Q: What chemical problem does this site pose for a binder?

A: The target, an HPt domain-containing protein from Cytophagales, presents a mostly helical surface where leucines and phenylalanines lie among acidic and basic side chains. A binder has to cover the greasy parts while accommodating the charges. Nothing here is measured: structures and binding effects alike come from a model.

Q: The target sequence is: MPENNHKNKSLIESLAELSKDDPAFRKEMDVLFIETLQEFMASFQQGMQQANLDTLSFAIHKIKFAVQIYGIQSLYNEAEKGRQLIQSKRQTPQIVQQMIANVGQLCQQQINQLKQQLGKA

The starting design, a 67-residue minibinder, is: SLRERLRRLIRRAGDLQYIIERLREYIAENGGDDDDENYIARMYEKIAMRRLREVEAEMKEVRAEIQ

Here is the predicted structure of the unmutated complex.
Amino acid sequence: MPENNHKNKSLIESLAELSKDDPAFRKEMDVLFIETLQEFMASFQQGMQQANLDTLSFAIHKIKFAVQIYGIQSLYNEAEKGRQLIQSKRQTPQIVQQMIANVGQLCQQQINQLKQQLGKA
Amino acid sequence: SLRERLRRLIRRAGDLQYIIERLREYIAENGGDDDDENYIARMYEKIAMRRLREVEAEMKEVRAEIQ
Repeated sequence: MPENNHKNKSLIESLAELSKDDPAFRKEMDVLFIETLQEFMASFQQGMQQANLDTLSFAIHKIKFAVQIYGIQSLYNEAEKGRQLIQSKRQTPQIVQQMIANVGQLCQQQINQLKQQLGKA
Repeated sequence: SLRERLRRLIRRAGDLQYIIERLREYIAENGGDDDDENYIARMYEKIAMRRLREVEAEMKEVRAEIQ
């Protein structure tokens, strides 16, 4: 099956290359991503606690592009597992809280790394 | 040298223009709500446009210095 993805790969690769070559551009990207992750943590928690699939779908969709740029598929995968849990209606309060904690830890770890890099630049 | 710096700035402006065009294409292809999947791509477009203006201003300064 031929894949005609070179256009989309070229955009992500081009953004990654520019961010390496232009520290001012990279800095603005990093600040935006920190803000995005903070907003995502809150929205994911709310969606999980309220069993709200629309909230979860919007939150996950909103970060998808940035997750691809930064290469943190583990965050996306964990968040999607949470959405699928709610969709299946098999959640327990304990599992919901564990998934909120898992996603929150991944987000906070990424935020901390970005802040450390910004302080070095 | 100033000419070497100008060449680098011209290349950077080209890279930024390319990225802006590709982001606009991505946004058009993925259609949607302003608060949805295109939000981050639109923010990157705004960042790239701001950087392009800064690079163009620096090019203007360097060209004046060469004069």

Take the mutant L23Y/D35E/M43L. Binder Leu23 touches target Leu11 and Phe65, Met43 touches target Leu32, and loop residue Asp35 has no regular partner. How does it fare?

A: It is predicted to destabilize the complex greatly. Tyr23 trades target Leu11 for Ile69, while Leu43 and Glu35 behave like their predecessors. Binder Tyr26 also loses Leu11, so the larger ring may disturb the packing there.

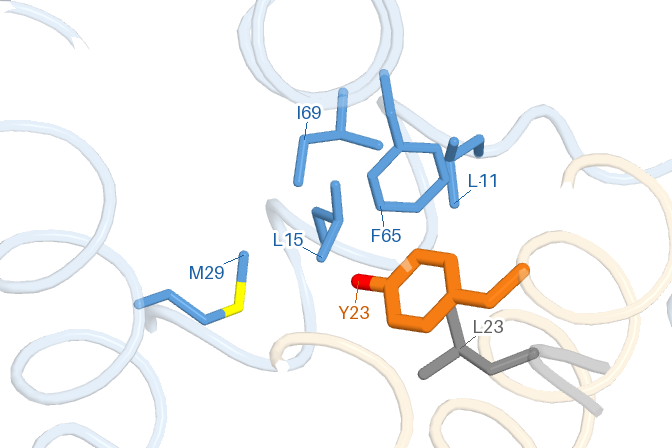
L23Y beside target Leu11, Phe65 and Ile69, with the old side chain gray, the new one orange and target residues blue. Only one of the repeated predictions is pictured each time, with dashes for its possible hydrogen bonds; the discussion ignores those that don't recur across predictions.

Q: What about R22H/Y39D? In the parent, still the starting design, Arg22 lies against target Leu11 and Tyr39 against target Lys62.

A: This comes out far behind in the prediction. His22 only grazes Leu11, and Asp39 finds no lasting partner despite the lysine's opposite charge. Both probably lack the necessary reach.

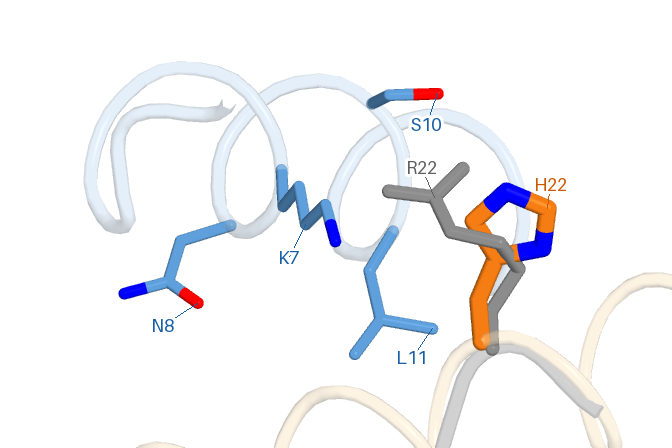
R22H near target Ser10 and Leu11.

Q: R22W/L23Y/I47F adds rings. The first two old residues share target Leu11, and Ile47, on the second helix, meets target Phe25 and Glu28.

A: The combination is expected to hurt badly. Trp22 reaches target Leu11, Phe65 and Gln68, but Tyr23 loses Leu11, and Phe47 exchanges Phe25 for Leu32. The added bulk may keep the helices from seating well.

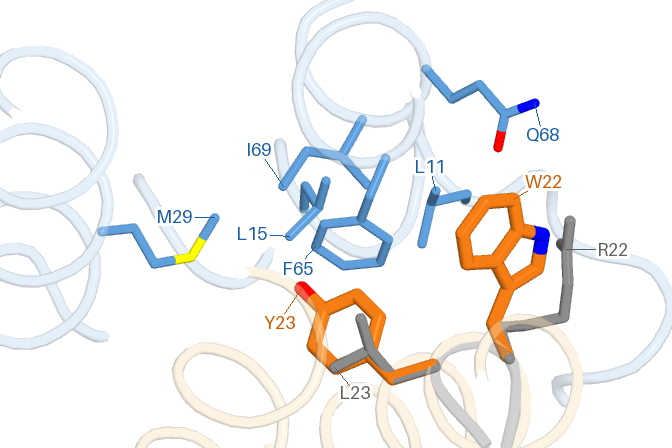
R22W/L23Y by target Leu11, Phe65 and Gln68, with the parent superimposed on the mutant.

Q: And Y39W/I47Q, where Tyr39 rests on target Lys62 and Ile47 on target Phe25 and Glu28?

A: A large destabilization is predicted. Trp39 keeps the lysine, but Gln47 merely brushes its partners. A polar amide is plausibly a poor cover for Phe25.

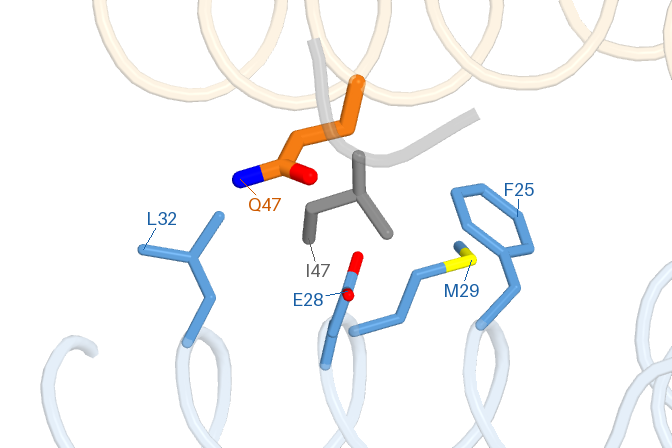
I47Q facing target Phe25 and Glu28.

Q: R22E/Y26L alters two first-helix residues that touch target Leu11, with Tyr26 also touching target Phe65. What follows?

A: It comes out behind in the prediction. Glu22 still meets Leu11, whereas Leu26 leaves it and hardly reaches Phe65. Leucine may be too short to span that pair.

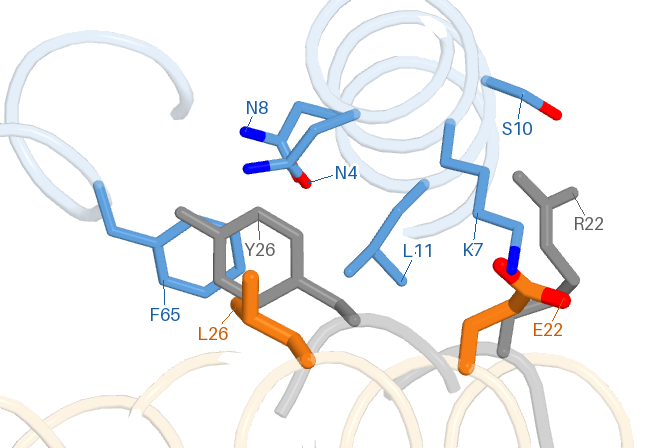
R22E/Y26L around target Leu11 and Phe65.

Q: In Y18L/L23I/R50Y, the old Tyr18 hydrogen-bonds to target Ser10, Leu23 meets target Leu11 and Phe65, and Arg50 forms a salt bridge with target Glu28.

A: These changes are expected to hurt. Ile23 retains both partners, but Leu18 cannot hydrogen-bond through its side chain, and Tyr50 has no stable contact. The lost polar pairings are a likely cost.

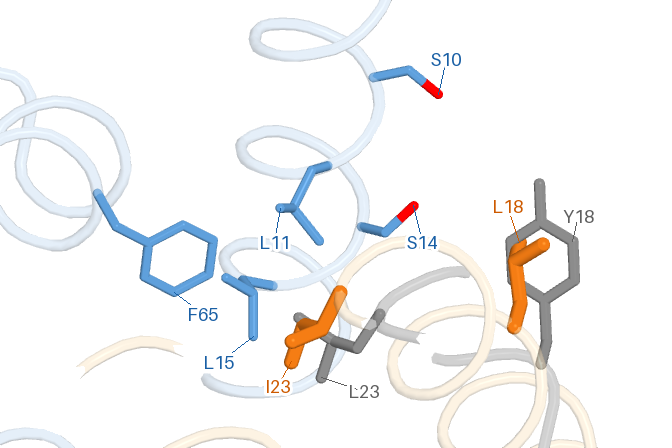
Y18L/L23I near target Ser10, Leu11 and Phe65.

Q: What does Y26F/M43G/Y44N do? Tyr26 spans target Leu11 and Phe65, Met43 covers target Leu32, and Tyr44 meets target Met29, Leu32 and Phe65.

A: It is predicted to destabilize the complex severely. Phe26 holds only Leu11, Gly43 scarcely reaches Leu32, and Asn44 touches target Leu15 instead. Thinner coverage of the hydrophobic patch may be responsible, along with glycine's tendency to loosen helices.

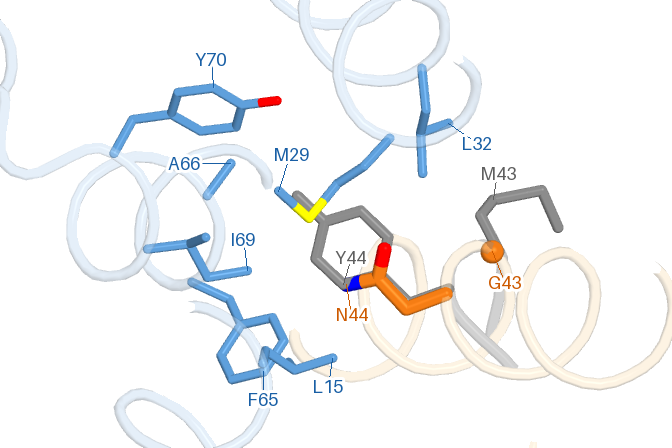
M43G/Y44N by target Leu15, Leu32 and Phe65.

Q: Consider Y26W/E37N/Y44F. Both tyrosines lie on the patch around target Phe65, and Glu37 hydrogen-bonds to target His61.

A: The prediction puts it far behind. Trp26 and Phe44 keep the old contacts, and Phe44 adds target Ile69. Asn37 touches His61 without the hydrogen bond, and binder Arg12 loses its salt bridge to target Asp22. Those polar losses may outweigh the preserved packing.

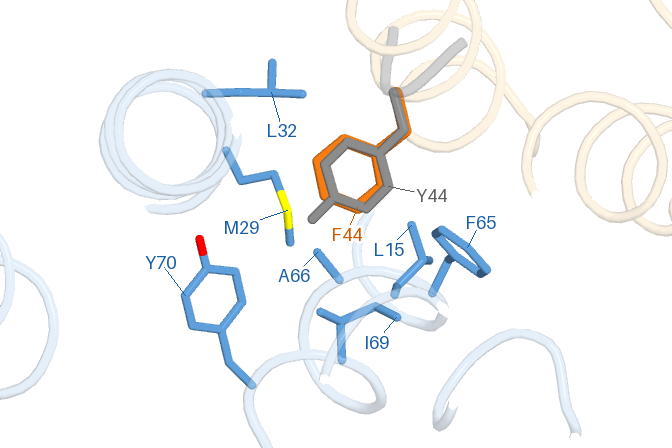
Y44F among target Met29, Leu32, Phe65 and Ile69.

Q: How about R12T/L16T/Y26A? Arg12 pairs with target Asp22 and the backbone of Asp21, Leu16 touches target Leu18, and Tyr26 touches target Leu11 and Phe65.

A: This is expected to hurt a great deal. Thr12 touches Asp22 without either polar bond, Thr16 skims Leu18, and Ala26 retains only Phe65. The shorter side chains probably weaken the first helix's hold, despite new salt bridges elsewhere.

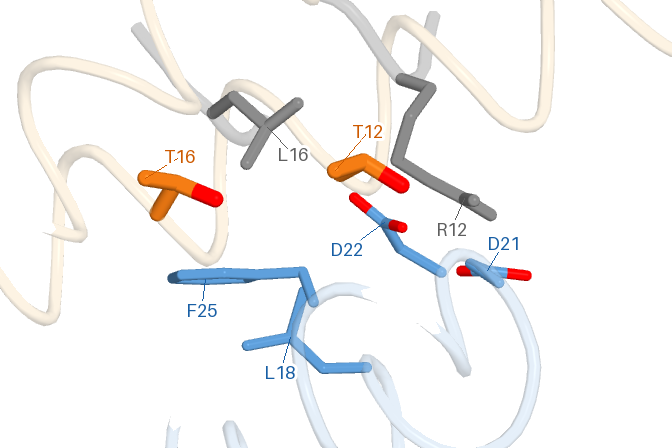
R12T/L16T near target Leu18, Asp21 and Asp22.

Q: In D35S/M43Q/Y44N, Asp35 starts without a partner, Met43 on target Leu32, and Tyr44 on target Met29, Leu32 and Phe65.

A: It comes out about level in the prediction, and the parent stays. Ser35 remains free, Gln43 keeps Leu32, and Asn44 touches Met29. Binder Leu23 and Ile47 pick up target Leu15 and Met29 respectively, perhaps compensating. So the ring at 44 appears dispensable, and Asn44 alone is unlikely to explain the result for Y26F/M43G/Y44N.

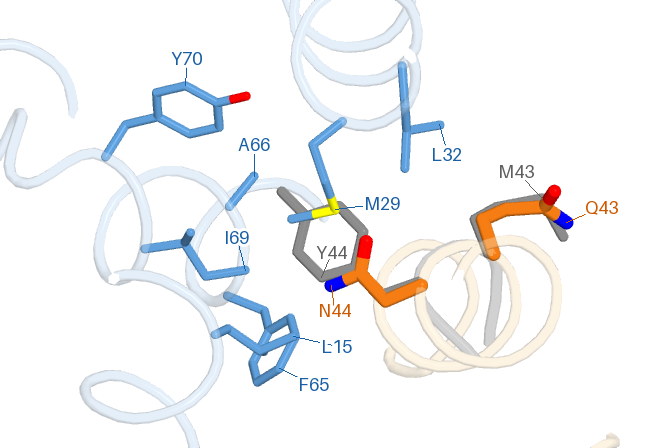
M43Q/Y44N beside target Met29 and Leu32.

Q: What of R12F/Y18E/E29R? Arg12 bonds to target Asp21 and Asp22, Tyr18 bonds to target Ser10, and Glu29 grazes target Asn8.

A: It is predicted to destabilize the complex. Phe12 lies against target Leu18 and Asp22, while Glu18 and Arg29 make no consistent contact. A ring presumably cannot replace a positive charge beside this acidic turn.

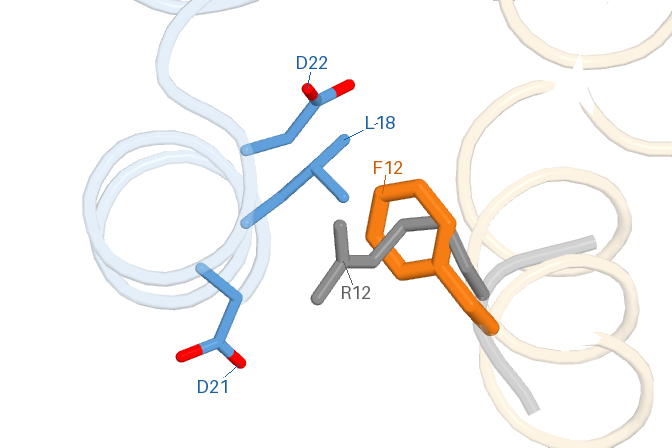
R12F by target Leu18, Asp21 and Asp22.

Q: E29R/I47G changes that same peripheral glutamate, along with the isoleucine on target Phe25 and Glu28.

A: The pair is expected to hurt. Arg29 again goes unpartnered, and Gly47 makes only marginal contact. Leaving Phe25 less covered is the probable cost.

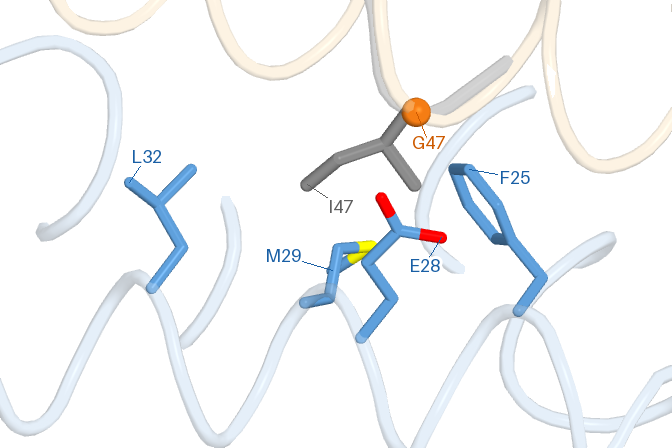
I47G opposite target Phe25 and Glu28.

Q: And A48K/R51M? Ala48 sits just within reach of target Phe25, while Arg51 touches target Ala24 and forms a salt bridge with target Asp22.

A: It falls far behind in the prediction. The model cannot place the binder reliably, so no new contacts can be read. Methionine cannot form the salt bridge, and lysine might crowd Phe25, but both explanations are conjecture.

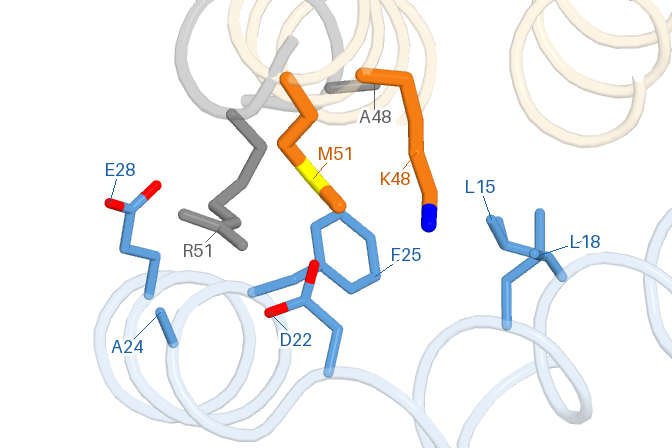
A48K/R51M with target Asp22, Ala24 and Phe25.

Q: What happens with D36P/E37D/R50K? Asp36 touches target Phe58, Glu37 hydrogen-bonds to target His61, and Arg50 pairs with target Glu28.

A: It is predicted to stabilize the complex and becomes the parent. Pro36 rests on Phe58, Asp37 keeps the hydrogen bond, and Lys50 keeps the salt bridge while also lying against Glu28. Binder Tyr18 gains a bond to the backbone of target Lys7, and Tyr44 reaches target Leu15. Proline suits the start of a helix and may match an aromatic neighbor better than aspartate, though the credit cannot be divided.

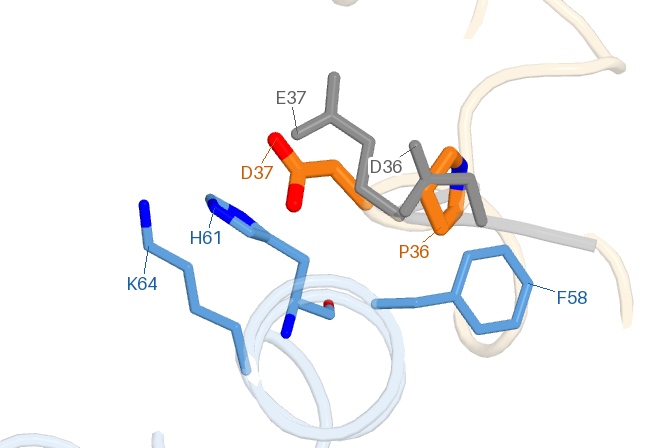
D36P/E37D beside target Phe58 and His61.

Q: From this parent comes D37T/I47H. Asp37 bonds to target His61, and Ile47 touches target Phe25, Glu28 and Leu32.

A: A strong destabilization is predicted. Thr37 loses the bond, and His47 hydrogen-bonds to Glu28 but gives up Phe25 and Leu32. The new bond apparently cannot repay those losses.

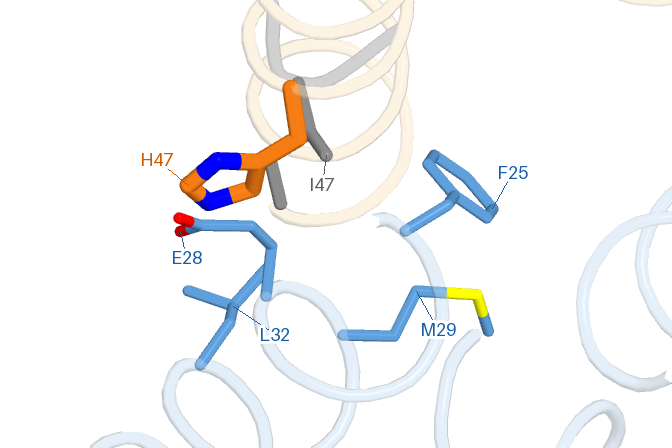
I47H near target Phe25, Glu28 and Leu32.

Q: What about R22T/R51P? In this parent, Arg22 touches target Leu11 and bonds to the backbone of target Lys9. Arg51 pairs with target Asp22 and lies on Ala24 and Phe25.

A: The mutant is expected to hurt considerably. The binder settles in a different position, with Thr22 keeping only Leu11 and Pro51 only Phe25. The arginines' polar bonds are gone, and a mid-helix proline probably distorts the backbone too.

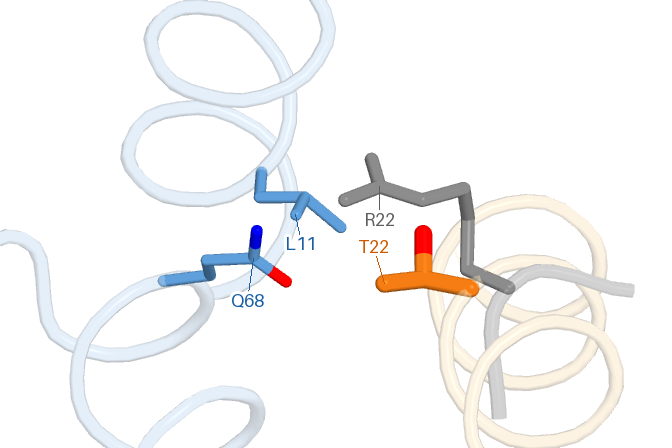
R22T near target Leu11 and Gln68, with the parent overlaid on the mutant.

Q: Y39Q/R51N replaces the tyrosine on target Lys62 and the arginine paired with target Asp22. How does it do?

A: It trails far behind in the prediction. Gln39 makes only slight contact with Lys62. Asn51 touches target Phe25 and bonds to target Glu28 but leaves Asp22, and binder Arg12 loses target Asp21. A short neutral amide seems unable to secure the acidic turn.

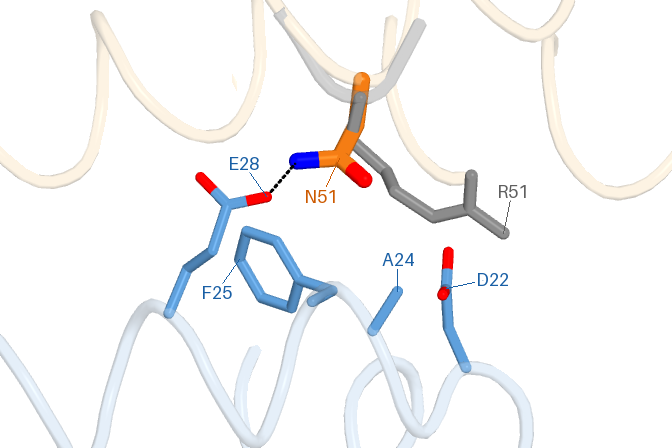
R51N among target Asp22, Phe25 and Glu28.

Q: And M43K/Y44V? Met43 touches target Leu32, and Tyr44 touches target Leu15, Met29, Leu32 and Phe65.

A: This comes out ahead in the prediction and is carried forward. Lys43 still covers Leu32, presumably with its hydrocarbon stem, and Val44 keeps Leu15, Met29 and Phe65. Binder Ile47 gains target Met29, and binder Glu54 no longer sits close to the like-charged target Glu28. The compact valine may let the helix settle better, but neither change is seen alone.

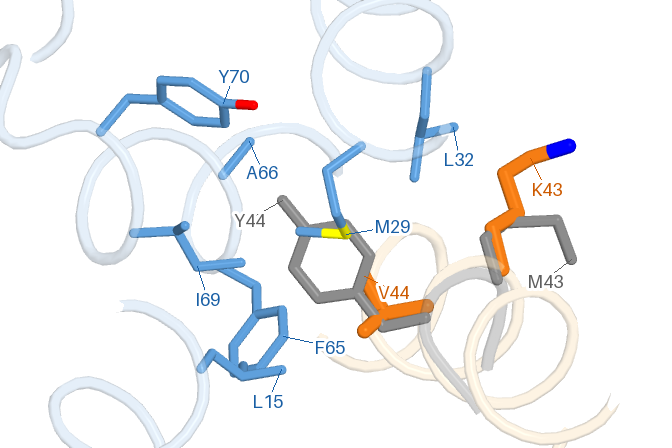
M43K/Y44V against target Leu15, Met29, Leu32 and Phe65.

Q: Which design is best overall?

A: The one carrying D36P/E37D/M43K/Y44V/R50K, which comes out ahead of the start and has a confidently modelled interface. Its sequence is: SLRERLRRLIRRAGDLQYIIERLREYIAENGGDDDPDNYIARKVEKIAMKRLREVEAEMKEVRAEIQ

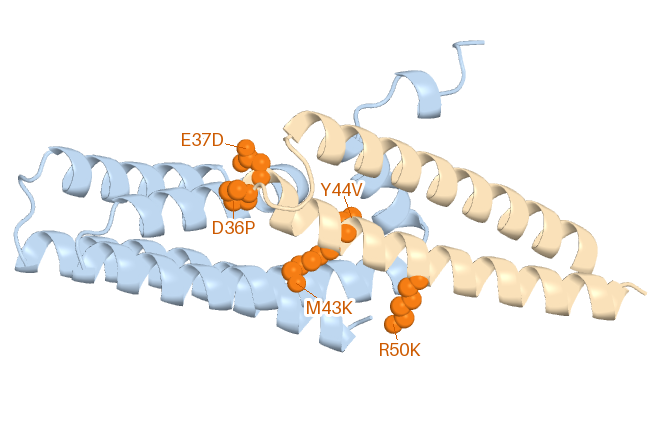
The whole final complex, target pale blue and binder pale orange, with side chains that differ from the start as orange spheres.

Q: What does this target want from a binder?

A: Every mutant combines changes, so lessons about single positions are inferences. The predictions favor a hydrophobic center, with binder Ile19, Leu23, Tyr26, Ile40, Val44 and Ile47 covering target Leu11, Leu15, Phe25, Met29 and Phe65. Position 44 can be small, and position 43 can be polar if it is long enough to lie on target Leu32.

Around that center, they favor arginines at binder positions 12 and 51 for target Asp22, and a positive charge at 50 for target Glu28. Binder Pro36 suits target Phe58, and a carboxylate at 37 suits target His61. Binder Tyr18 and Arg22 are worth keeping for their bonds to the target's backbone near its N-terminus, as is Tyr39 for target Lys62.

The predictions argue against a bulky ring at binder position 23, against replacing Tyr26 or Ile47, and against glycine or proline within the contacting helices' middle turns. They also disfavor giving up the positive charges that face the target's acidic residues.